# Mutating a minibinder against a MarR family regulator

The target, a MarR family transcriptional regulator from Anaerococcus: MQEDKSLYIFKLFSVIRKVQGLNNQSFKDMKANGIKTAIFLFLIYEKNITQSIIVERMAVAKQTINNVIMELCENGYIKRISDEDDKRIKILELTDKGKSYADDFLKPLNDYNENLYDRLGEKKIKQMIEDFSNLAEILCQINKEGENE

The starting minibinder, 67 residues long: MLPSSETLEAYEEFLSEYLKEEGLTYDDLTEEINIKAMRAFREKVGDSEDVAEVRAIAAIDFLFLNR

In silico complex, binder last:
């Protein structure tokens, strides 16, 4: 009885590790460009992104980010726009050319995600997110109880 | 280039200890705390492309976690 409970928990985490490993293999080329991927996703999904915000959130050397931003500006993919309230602040935005380039750059990631979504279905994905979120909450509670003891 | 599994595991262990020393748990983990932990990690192990790629993964994860 006790062994059966442990067996199921061992199996659960073994499957989680396998899923992560398989997913990581699928993103091999994309992870090789992780900094540029992160920058494009920030520019697509966030507002009022500055070069300083990217440096802070990436927690990498400023020169590394500066070099990538300069390359993207020189190629016409991003532009710097003065903030209306403080002209010293330069907001980064994708140009129309930059949006097209980013879409092509992210296409393998988006195609992979869409294929997986279509195979699993929205209902199953939402259920998995809920179940793993509940597992995380339980693990956090167990850890808190261990610290108080 | 993908970060080595060694560097990723080292950061995960560092982050766990960092949270514990701050009196925090993983439930308390925000992007701001992860950034501070990463800066402390870089001070300990040095800057590298491998470390930068570990952070890029985390930055993407936090972008979508609350959407």
């Amino acid at each position: 009885m006790q062994e059966d409970k442990s067996l199921y928990i061992f199996k659960l985490f073994s499957v989680i590790r396998k899923v992560q490993g398989l997913n990581n293999q699928s993103f091999k080329d994309m992870k090789a460009n992780g900094i540029k991927t992160a920058i494009f996703l920030f520019l697509i999904y966030e507002k009022n992104i500055t070069q300083s915000i990217i440096v802070e959130r990436m927690a990498v050397a400023k020169q590394t980010i500066n070099n990538v931003i300069m390359e993207l500006c020189e190629n016409g993919y991003i532009k710097r726009i003065s903030d209306e309230d403080d002209k010293r602040i330069k907001i980064l935005e994708l140009t129309d050319k930059g949006k097209s380039y980013a879409d092509d750059f992210l296409k393998p990631l988006n195609d992979y995600n869409e294929n997986l979504y279509d195979r699993l279905g929205e209902k199953k994905i939402k259920q998995m997110i809920e179940d793993f979120s509940n597992l995380a909450e339980i693990l956090c509670q167990i850890n808190k109880e261990g610290e108080n003891e | 280039m993908l970060p080595s599994s060694e560097t990723l595991e080292a950061y995960e262990e560092f982050l766990s200890e960092y949270l514990k020393e701050e009196g925090l748990t993983y439930d308390d983990l925000t992007e701001e705390i992860n950034i501070k932990a990463m800066r402390a990690f870089r001070e300990k192990v040095g800057d590298s492309e491998d470390v930068a790629e570990v952070r890029a993964i985390a930055a993407i994860d936090f972008l979508f976690l609350n959407r």

The target's site includes a hydrophobic helical patch around Leu41, Phe42 and Tyr45, and a stretch from Glu56 to Val60 that offers charges and accessible backbone. The binder meets it mainly with helices 2 and 3.

All structures and outcomes here come from computation, and none has been checked by experiment. Each variant mutates the template, the best binder so far, which is initially the starting design.

## Tyr26→Glu, Asp27→Asn, Ile35→Phe

In a binder loop, Tyr26 has no steady contact, while Asp27 touches target Cys140 and forms a salt bridge with Lys144. Ile35 in helix 2 rests against target Arg57. What do Glu, Asn and Phe do in their places?

Prediction: They diminish binding, and the variant has no reliable placement on the target. Losing the salt bridge may contribute.

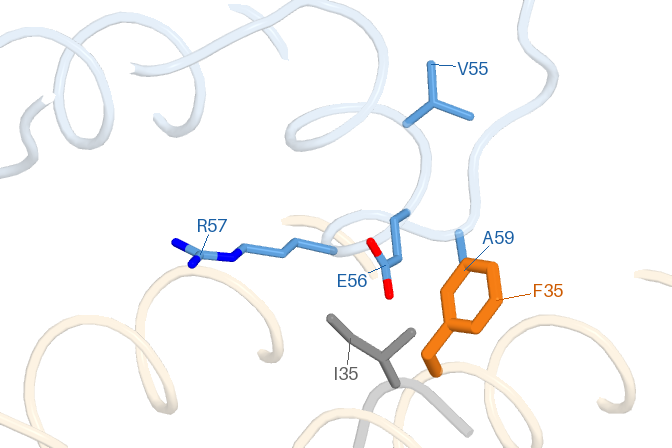
Ile35→Phe, with the old side chain gray, the new one orange, and target residues, including Glu56 and Arg57, blue. Here and below, any dashes link polar atoms that lie close in one sampled model; the text counts only contacts that most of the models share.

## Leu2→Phe, Asp27→Ser, Glu31→Gly

Near the binder's N-terminus, Leu2 touches target Lys28, while Asp27 and Glu31 pair with target Lys144 and Arg57. How do Phe, Ser and Gly compare?

Prediction: The combination is harmful, leaving the binding mode uncertain. Neither salt bridge can survive, and glycine may also loosen helix 2.

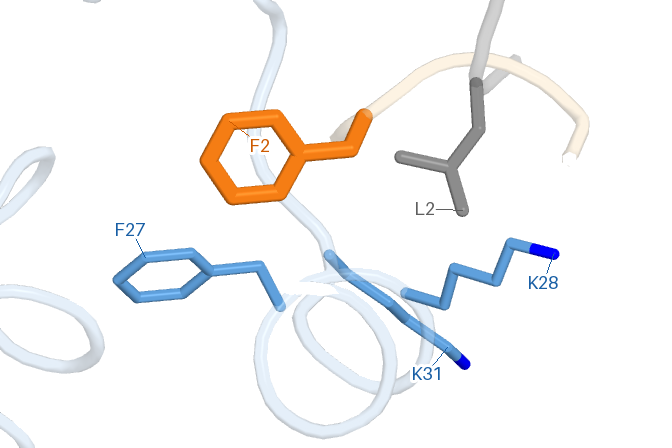
Leu2→Phe beside target Phe27, Lys28 and Lys31.

## Ile35→Asp, Ala52→Phe, Glu53→Thr

Ile35 contacts target Arg57. In helix 3, Ala52 grazes the target's own Ile35 and Val60, and Glu53 hydrogen-bonds to the backbone of target Gly34. What if the three binder residues become Asp, Phe and Thr?

Prediction: Binding is expected to diminish. No dependable complex emerges, so crowding by Phe52 is only one possible cause.

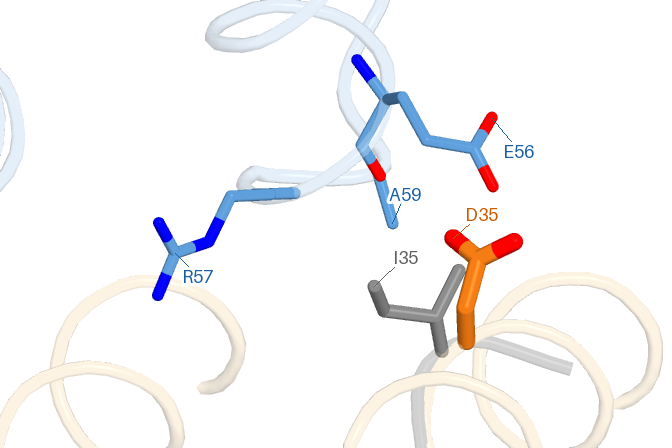
Ile35→Asp, overlaid on the template's pose, near target Glu56, Arg57 and Ala59.

## Met1→Arg, Arg39→Met, Ala59→Tyr

Met1 shares a backbone hydrogen bond with target Ala32, and Arg39 pairs with target Glu56. Binder Ala59, in helix 3, brushes target Phe42, Arg57 and Met58. How do Arg, Met and Tyr fare?

Prediction: Together they are harmful, and the binder's position becomes unclear. Methionine cannot keep the salt bridge, and tyrosine may need too much room.

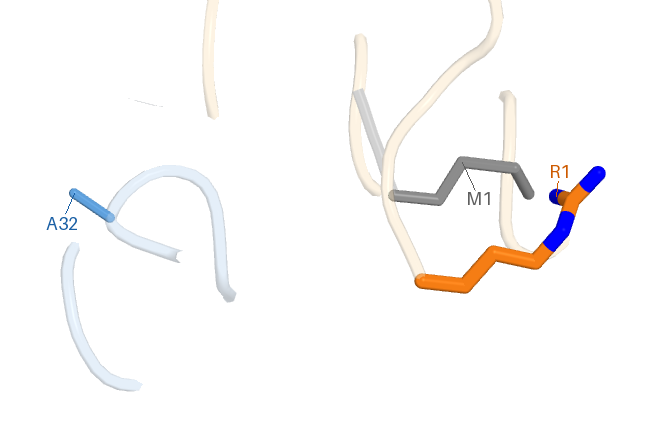
Met1→Arg beside target Ala32.

## Ala59→Tyr, Phe64→Met

Binder Ala59 makes only glancing contact, whereas Phe64 lies against target Leu41 and Tyr45. What follows from adding a ring at 59 and removing one at 64?

Prediction: Modelled binding diminishes, with no trustworthy pose. Tyr59 may crowd the interface, or flexible Met64 may cover the patch less well.

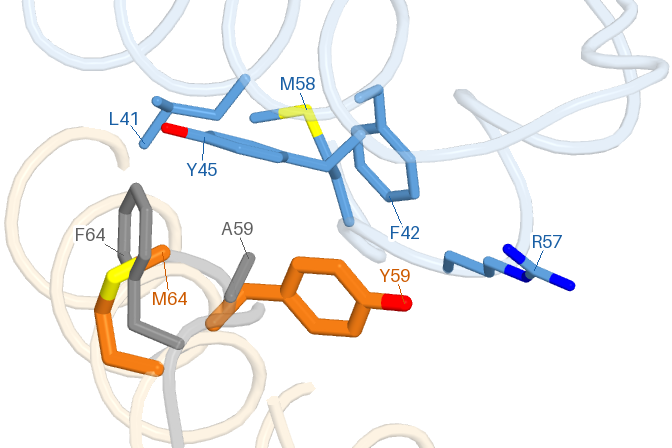
Ala59→Tyr and Phe64→Met with target Leu41, Phe42, Tyr45 and Met58.

## Arg39→Met, Ala59→Glu

Arg39 pairs with target Glu56, and binder Ala59 sits near target Phe42 and Met58. What happens when one loses a charge and the other gains one?

Prediction: The pair is harmful, and its contacts cannot be assigned with confidence. A lost salt bridge and a carboxylate beside hydrophobic residues are both plausible costs.

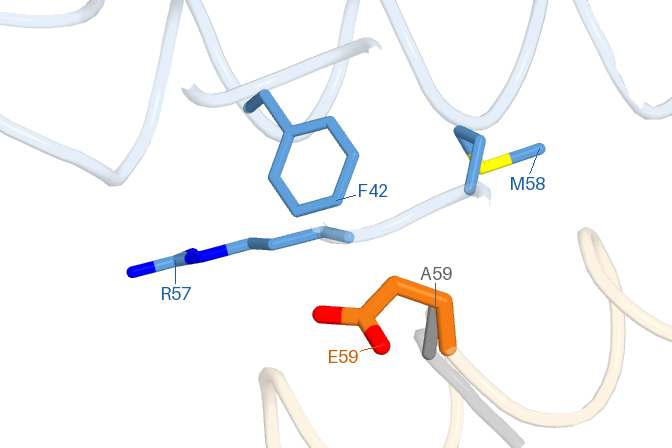
Ala59→Glu near target Phe42, Arg57 and Met58.

## Asp27→Ile, Ile35→Glu

Asp27 meets target Cys140 and Lys144, and binder Ile35 leans on target Arg57. What if their acidic and hydrophobic characters trade places?

Prediction: The exchange diminishes binding. Glu35 could in principle pair with target Arg57, but no settled pose supports this.

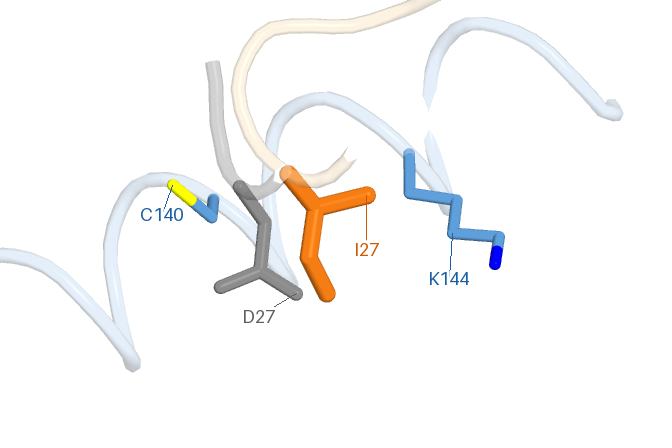
Asp27→Ile beside target Cys140 and Lys144.

## Leu2→Pro, Met38→Leu

Leu2 touches target Lys28, and Met38 in helix 2 touches target Ala59. How do Pro and Leu serve here?

Prediction: These mutations are harmful. With the docking uncertain, no contacts explain why.

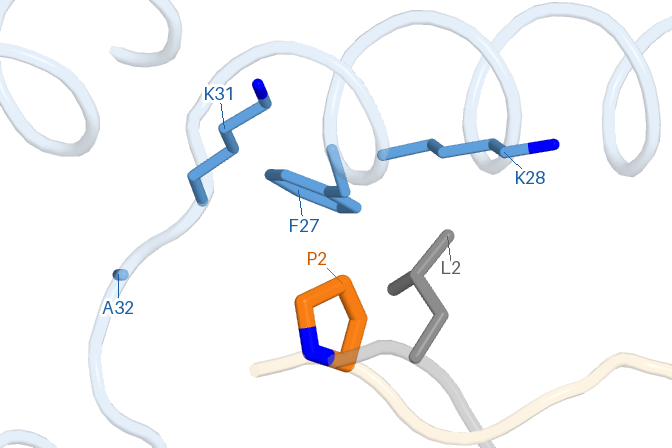
Leu2→Pro near target Lys28, Lys31 and Ala32.

## Tyr26→Asn, Asp27→Glu, Ile60→Arg

Tyr26 has no lasting partner, Asp27 pairs with target Lys144, and Ile60 in helix 3 nestles against target Thr37, Ala38 and Leu41. What comes of Asn, Glu and Arg?

Prediction: Computed binding diminishes, without a well-defined complex. A charge in the largely nonpolar seat of Ile60 is a likely burden, though it is not tested alone.

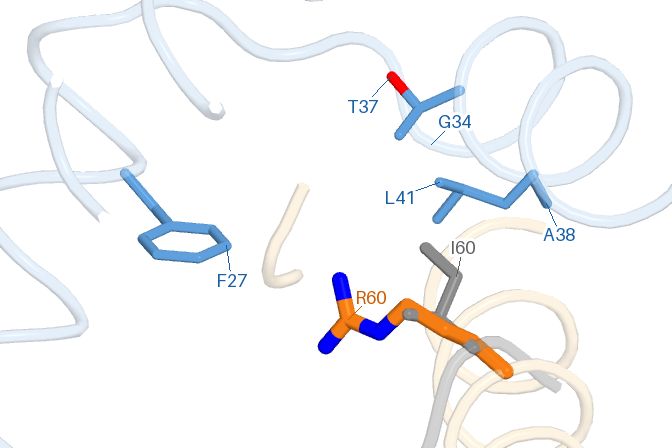
Ile60→Arg against target Thr37, Ala38 and Leu41.

## Ala52→Leu, Phe64→Trp

Ala52 skims target Ile35 and Val60, and Phe64 contacts target Leu41 and Tyr45. What does enlarging both do?

Prediction: It is harmful, so the starting design remains the template. No convincing arrangement appears, perhaps because the extra bulk keeps helix 3 from seating.

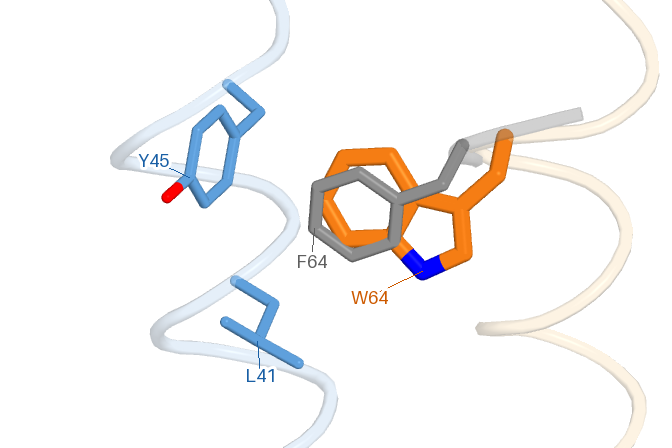
Phe64→Trp beside target Leu41 and Tyr45.

## Met38→Lys, Arg55→Leu

Met38 touches target Ala59. Arg55 in helix 3 hydrogen-bonds to the backbone of target Arg57 and lies along Met58 and Ala59. What if Lys38 and Leu55 shift the positive charge to helix 2?

Prediction: Binding gets a large boost, and this variant becomes the template. Lys38 takes over the bond to target Arg57 while still touching Ala59, and Leu55 makes only faint contact. Binder Glu31, Ala52 and Ala56 gain packing against target Arg57, Val60 and Ile35, respectively. Supplying the bond from helix 2 may let helix 3 sit closer, but neither mutation can be credited alone.

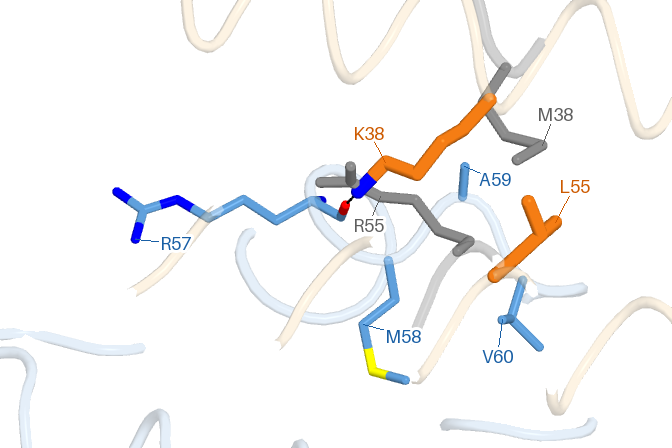
Arg55→Leu and Met38→Lys along target Arg57 to Val60.

## Lys38→His, Ile57→Met

Lys38 bonds to the backbone of target Arg57, and Ile57 in helix 3 contacts target Lys31. How do His and Met compare?

Prediction: They are harmful. His38 still touches target Ala59 but loses the hydrogen bond, perhaps for lack of reach, and Met57 finds no steady partner. New contacts from binder Arg42 and Asp47 to target Ala61 apparently do not compensate.

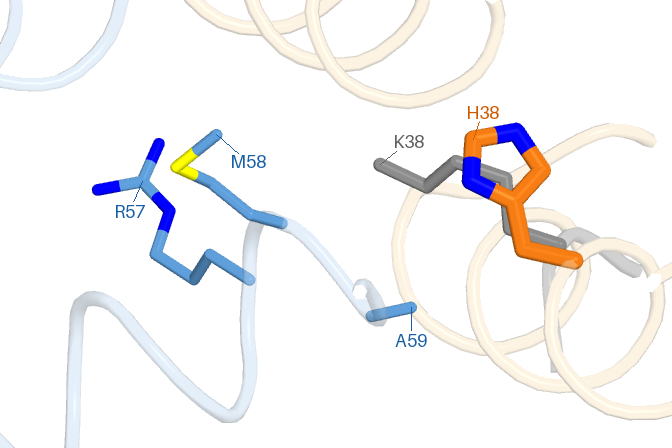
Lys38→His near target Arg57, Met58 and Ala59.

## Ser5→Glu, Ile57→Leu, Leu63→Phe

Ser5 in helix 1 has no regular contact, Ile57 touches target Lys31, and Leu63 meets target Leu41, Phe42 and Glu46. What do Glu, Leu and Phe bring?

Prediction: The set is helpful, and all three enter the template. Glu5 stays unengaged and Leu57 keeps its partner. Phe63 contacts target Leu41, Phe42 and Tyr45, while Phe64 lets go of Tyr45; elsewhere, binder Thr25 reaches target Cys140. Aromatic packing at 63 is a plausible reason, though not an isolated one.

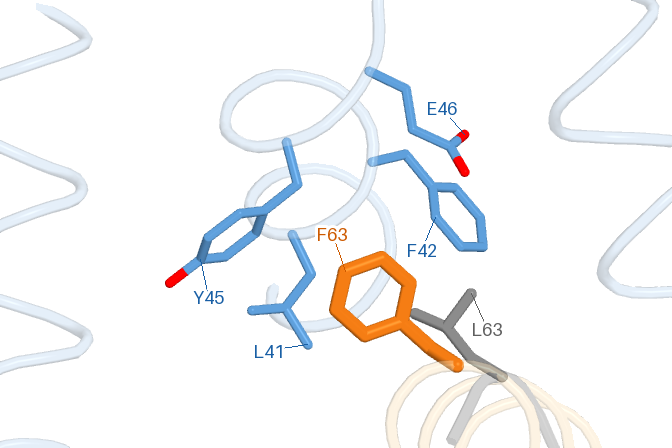
Leu63→Phe among target Leu41, Phe42, Tyr45 and Glu46.

## Tyr26→Glu, Lys38→Leu

Tyr26 now grazes target Cys140, and Lys38 bonds to the backbone of target Arg57. What is the effect of Glu and Leu?

Prediction: Binding is expected to diminish. Glu26 settles against target Cys140 and binder Asp28 pairs with target Lys144, but binder Arg67 loses a salt bridge to target Glu46. Leu38, like His38, lacks the backbone bond, again suggesting that it matters.

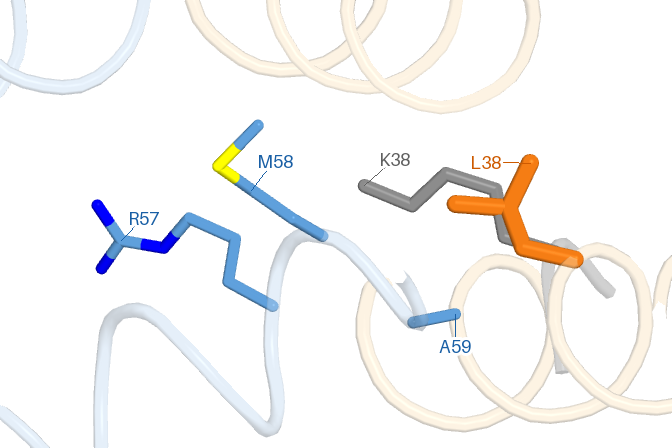
Lys38→Leu beside target Arg57, Met58 and Ala59.

## Lys20→Gln, Ile35→Leu, Ile60→Arg

Lys20 in helix 1 touches target Glu147, and binder Ile35 meets target Glu56 and Arg57. Ile60 covers target Gly34, Thr37, Ala38 and Leu41. How do Gln, Leu and Arg fare?

Prediction: They are very harmful. Gln20 disengages, Leu35 shifts from target Arg57 to Ala59, and Arg60 retains only target Leu41. Both variants carrying Arg60 lose ground, suggesting that this spot prefers a compact hydrophobic residue, although each has other mutations.

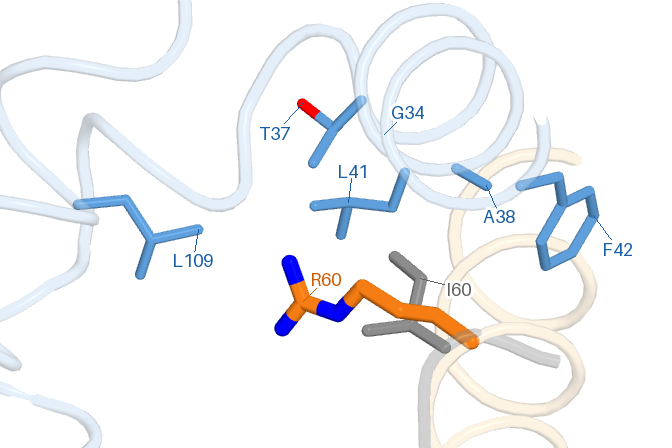
Ile60→Arg with target Gly34, Thr37, Ala38 and Leu41.

## Glu53→Lys, Phe63→Ile

Glu53 bonds to the backbone of target Gly34, and Phe63 rests on target Leu41, Phe42 and Tyr45. What happens when the charge is reversed and the ring removed?

Prediction: The mutations diminish binding. Ile63 keeps the same partners, but Lys53 gives up the hydrogen bond and touches target Ala32, whose bond to binder Met1 also disappears. Lysine's side chain cannot accept a hydrogen bond as glutamate's can, which may explain part of the loss.

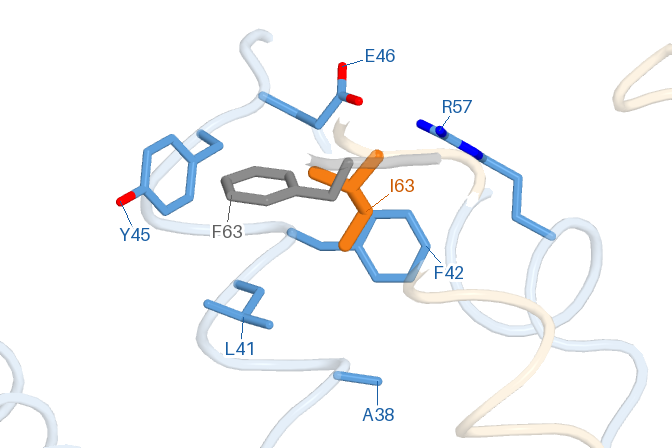
Phe63→Ile facing target Leu41, Phe42 and Tyr45.

## Asp27→Asn, Ala59→Ser

In this template, Asp27 lies near the like charge of target Glu137, and binder Ala59 contacts target Met58. What do Asn and Ser change?

Prediction: They boost binding and are carried forward. Asn27 hydrogen-bonds to target Glu137, and Ser59 preserves the Met58 contact. Relief of repulsion is a likely contributor, though serine may share the credit. Asn27 also appeared in an earlier harmful variant, but with different companions and on a template where Asp27 paired with target Lys144.

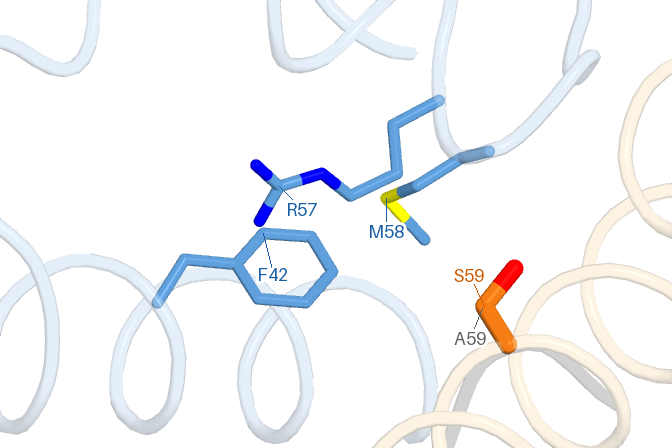
Ala59→Ser near target Phe42, Arg57 and Met58.

## Met1→Ser, Gly23→Lys

Met1 bonds to target Ala32, and loop residue Gly23 only brushes target Lys144. How does the binder respond to Ser and Lys?

Prediction: The pair is harmless but brings no clear gain, so the template stays. Ser1 keeps the bond, presumably because it involves only backbone atoms. Lys23 has no stable contact, and binder Lys20 leaves target Glu147.

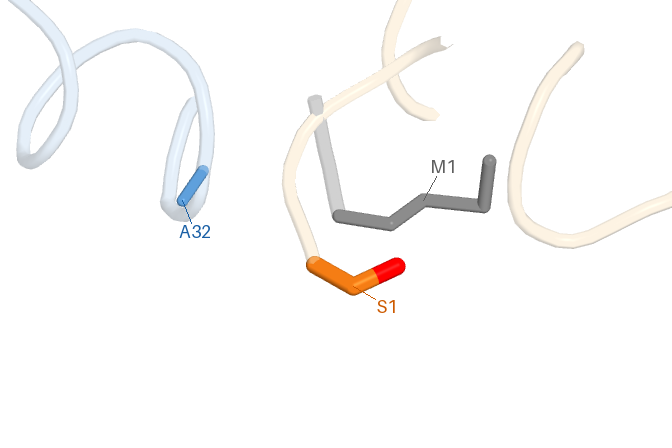
Met1→Ser beside target Ala32.

## What does this target want from a binder?

The best design carries Ser5→Glu, Asp27→Asn, Met38→Lys, Arg55→Leu, Ile57→Leu, Ala59→Ser and Leu63→Phe. It is predicted to be far better than the start, with a confidently modelled interface.

Its sequence: MLPSEETLEAYEEFLSEYLKEEGLTYNDLTEEINIKAKRAFREKVGDSEDVAEVLALASIDFFFLNR

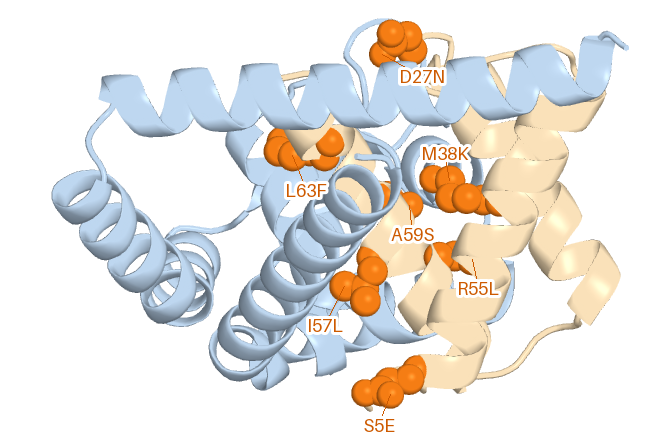
The final complex, with the target pale blue, the binder pale orange, and side chains that differ from the start as orange spheres.

The predictions favor a hydrophobic face on binder helix 3: Ile60 against target Gly34 to Leu41, Phe63 and Phe64 on the patch around target Leu41, and Leu57 against target Lys31, with small residues at 52, 56 and 59.

Around that face, they favor polar side chains that reach the target's backbone: Lys38, accompanied by Leu55, to target Arg57; Arg42 to target Ala59 and Val60; and Glu53 to target Gly34. Glu31 adds a salt bridge with target Arg57, and neutral Asn27 suits the spot beside target Glu137.

They disfavor variants with arginine at 60, added bulk at 52 or 59, lysine at 53, or a residue at 38 that misses the backbone bond. Because every variant combines mutations, these preferences for individual positions remain inferences.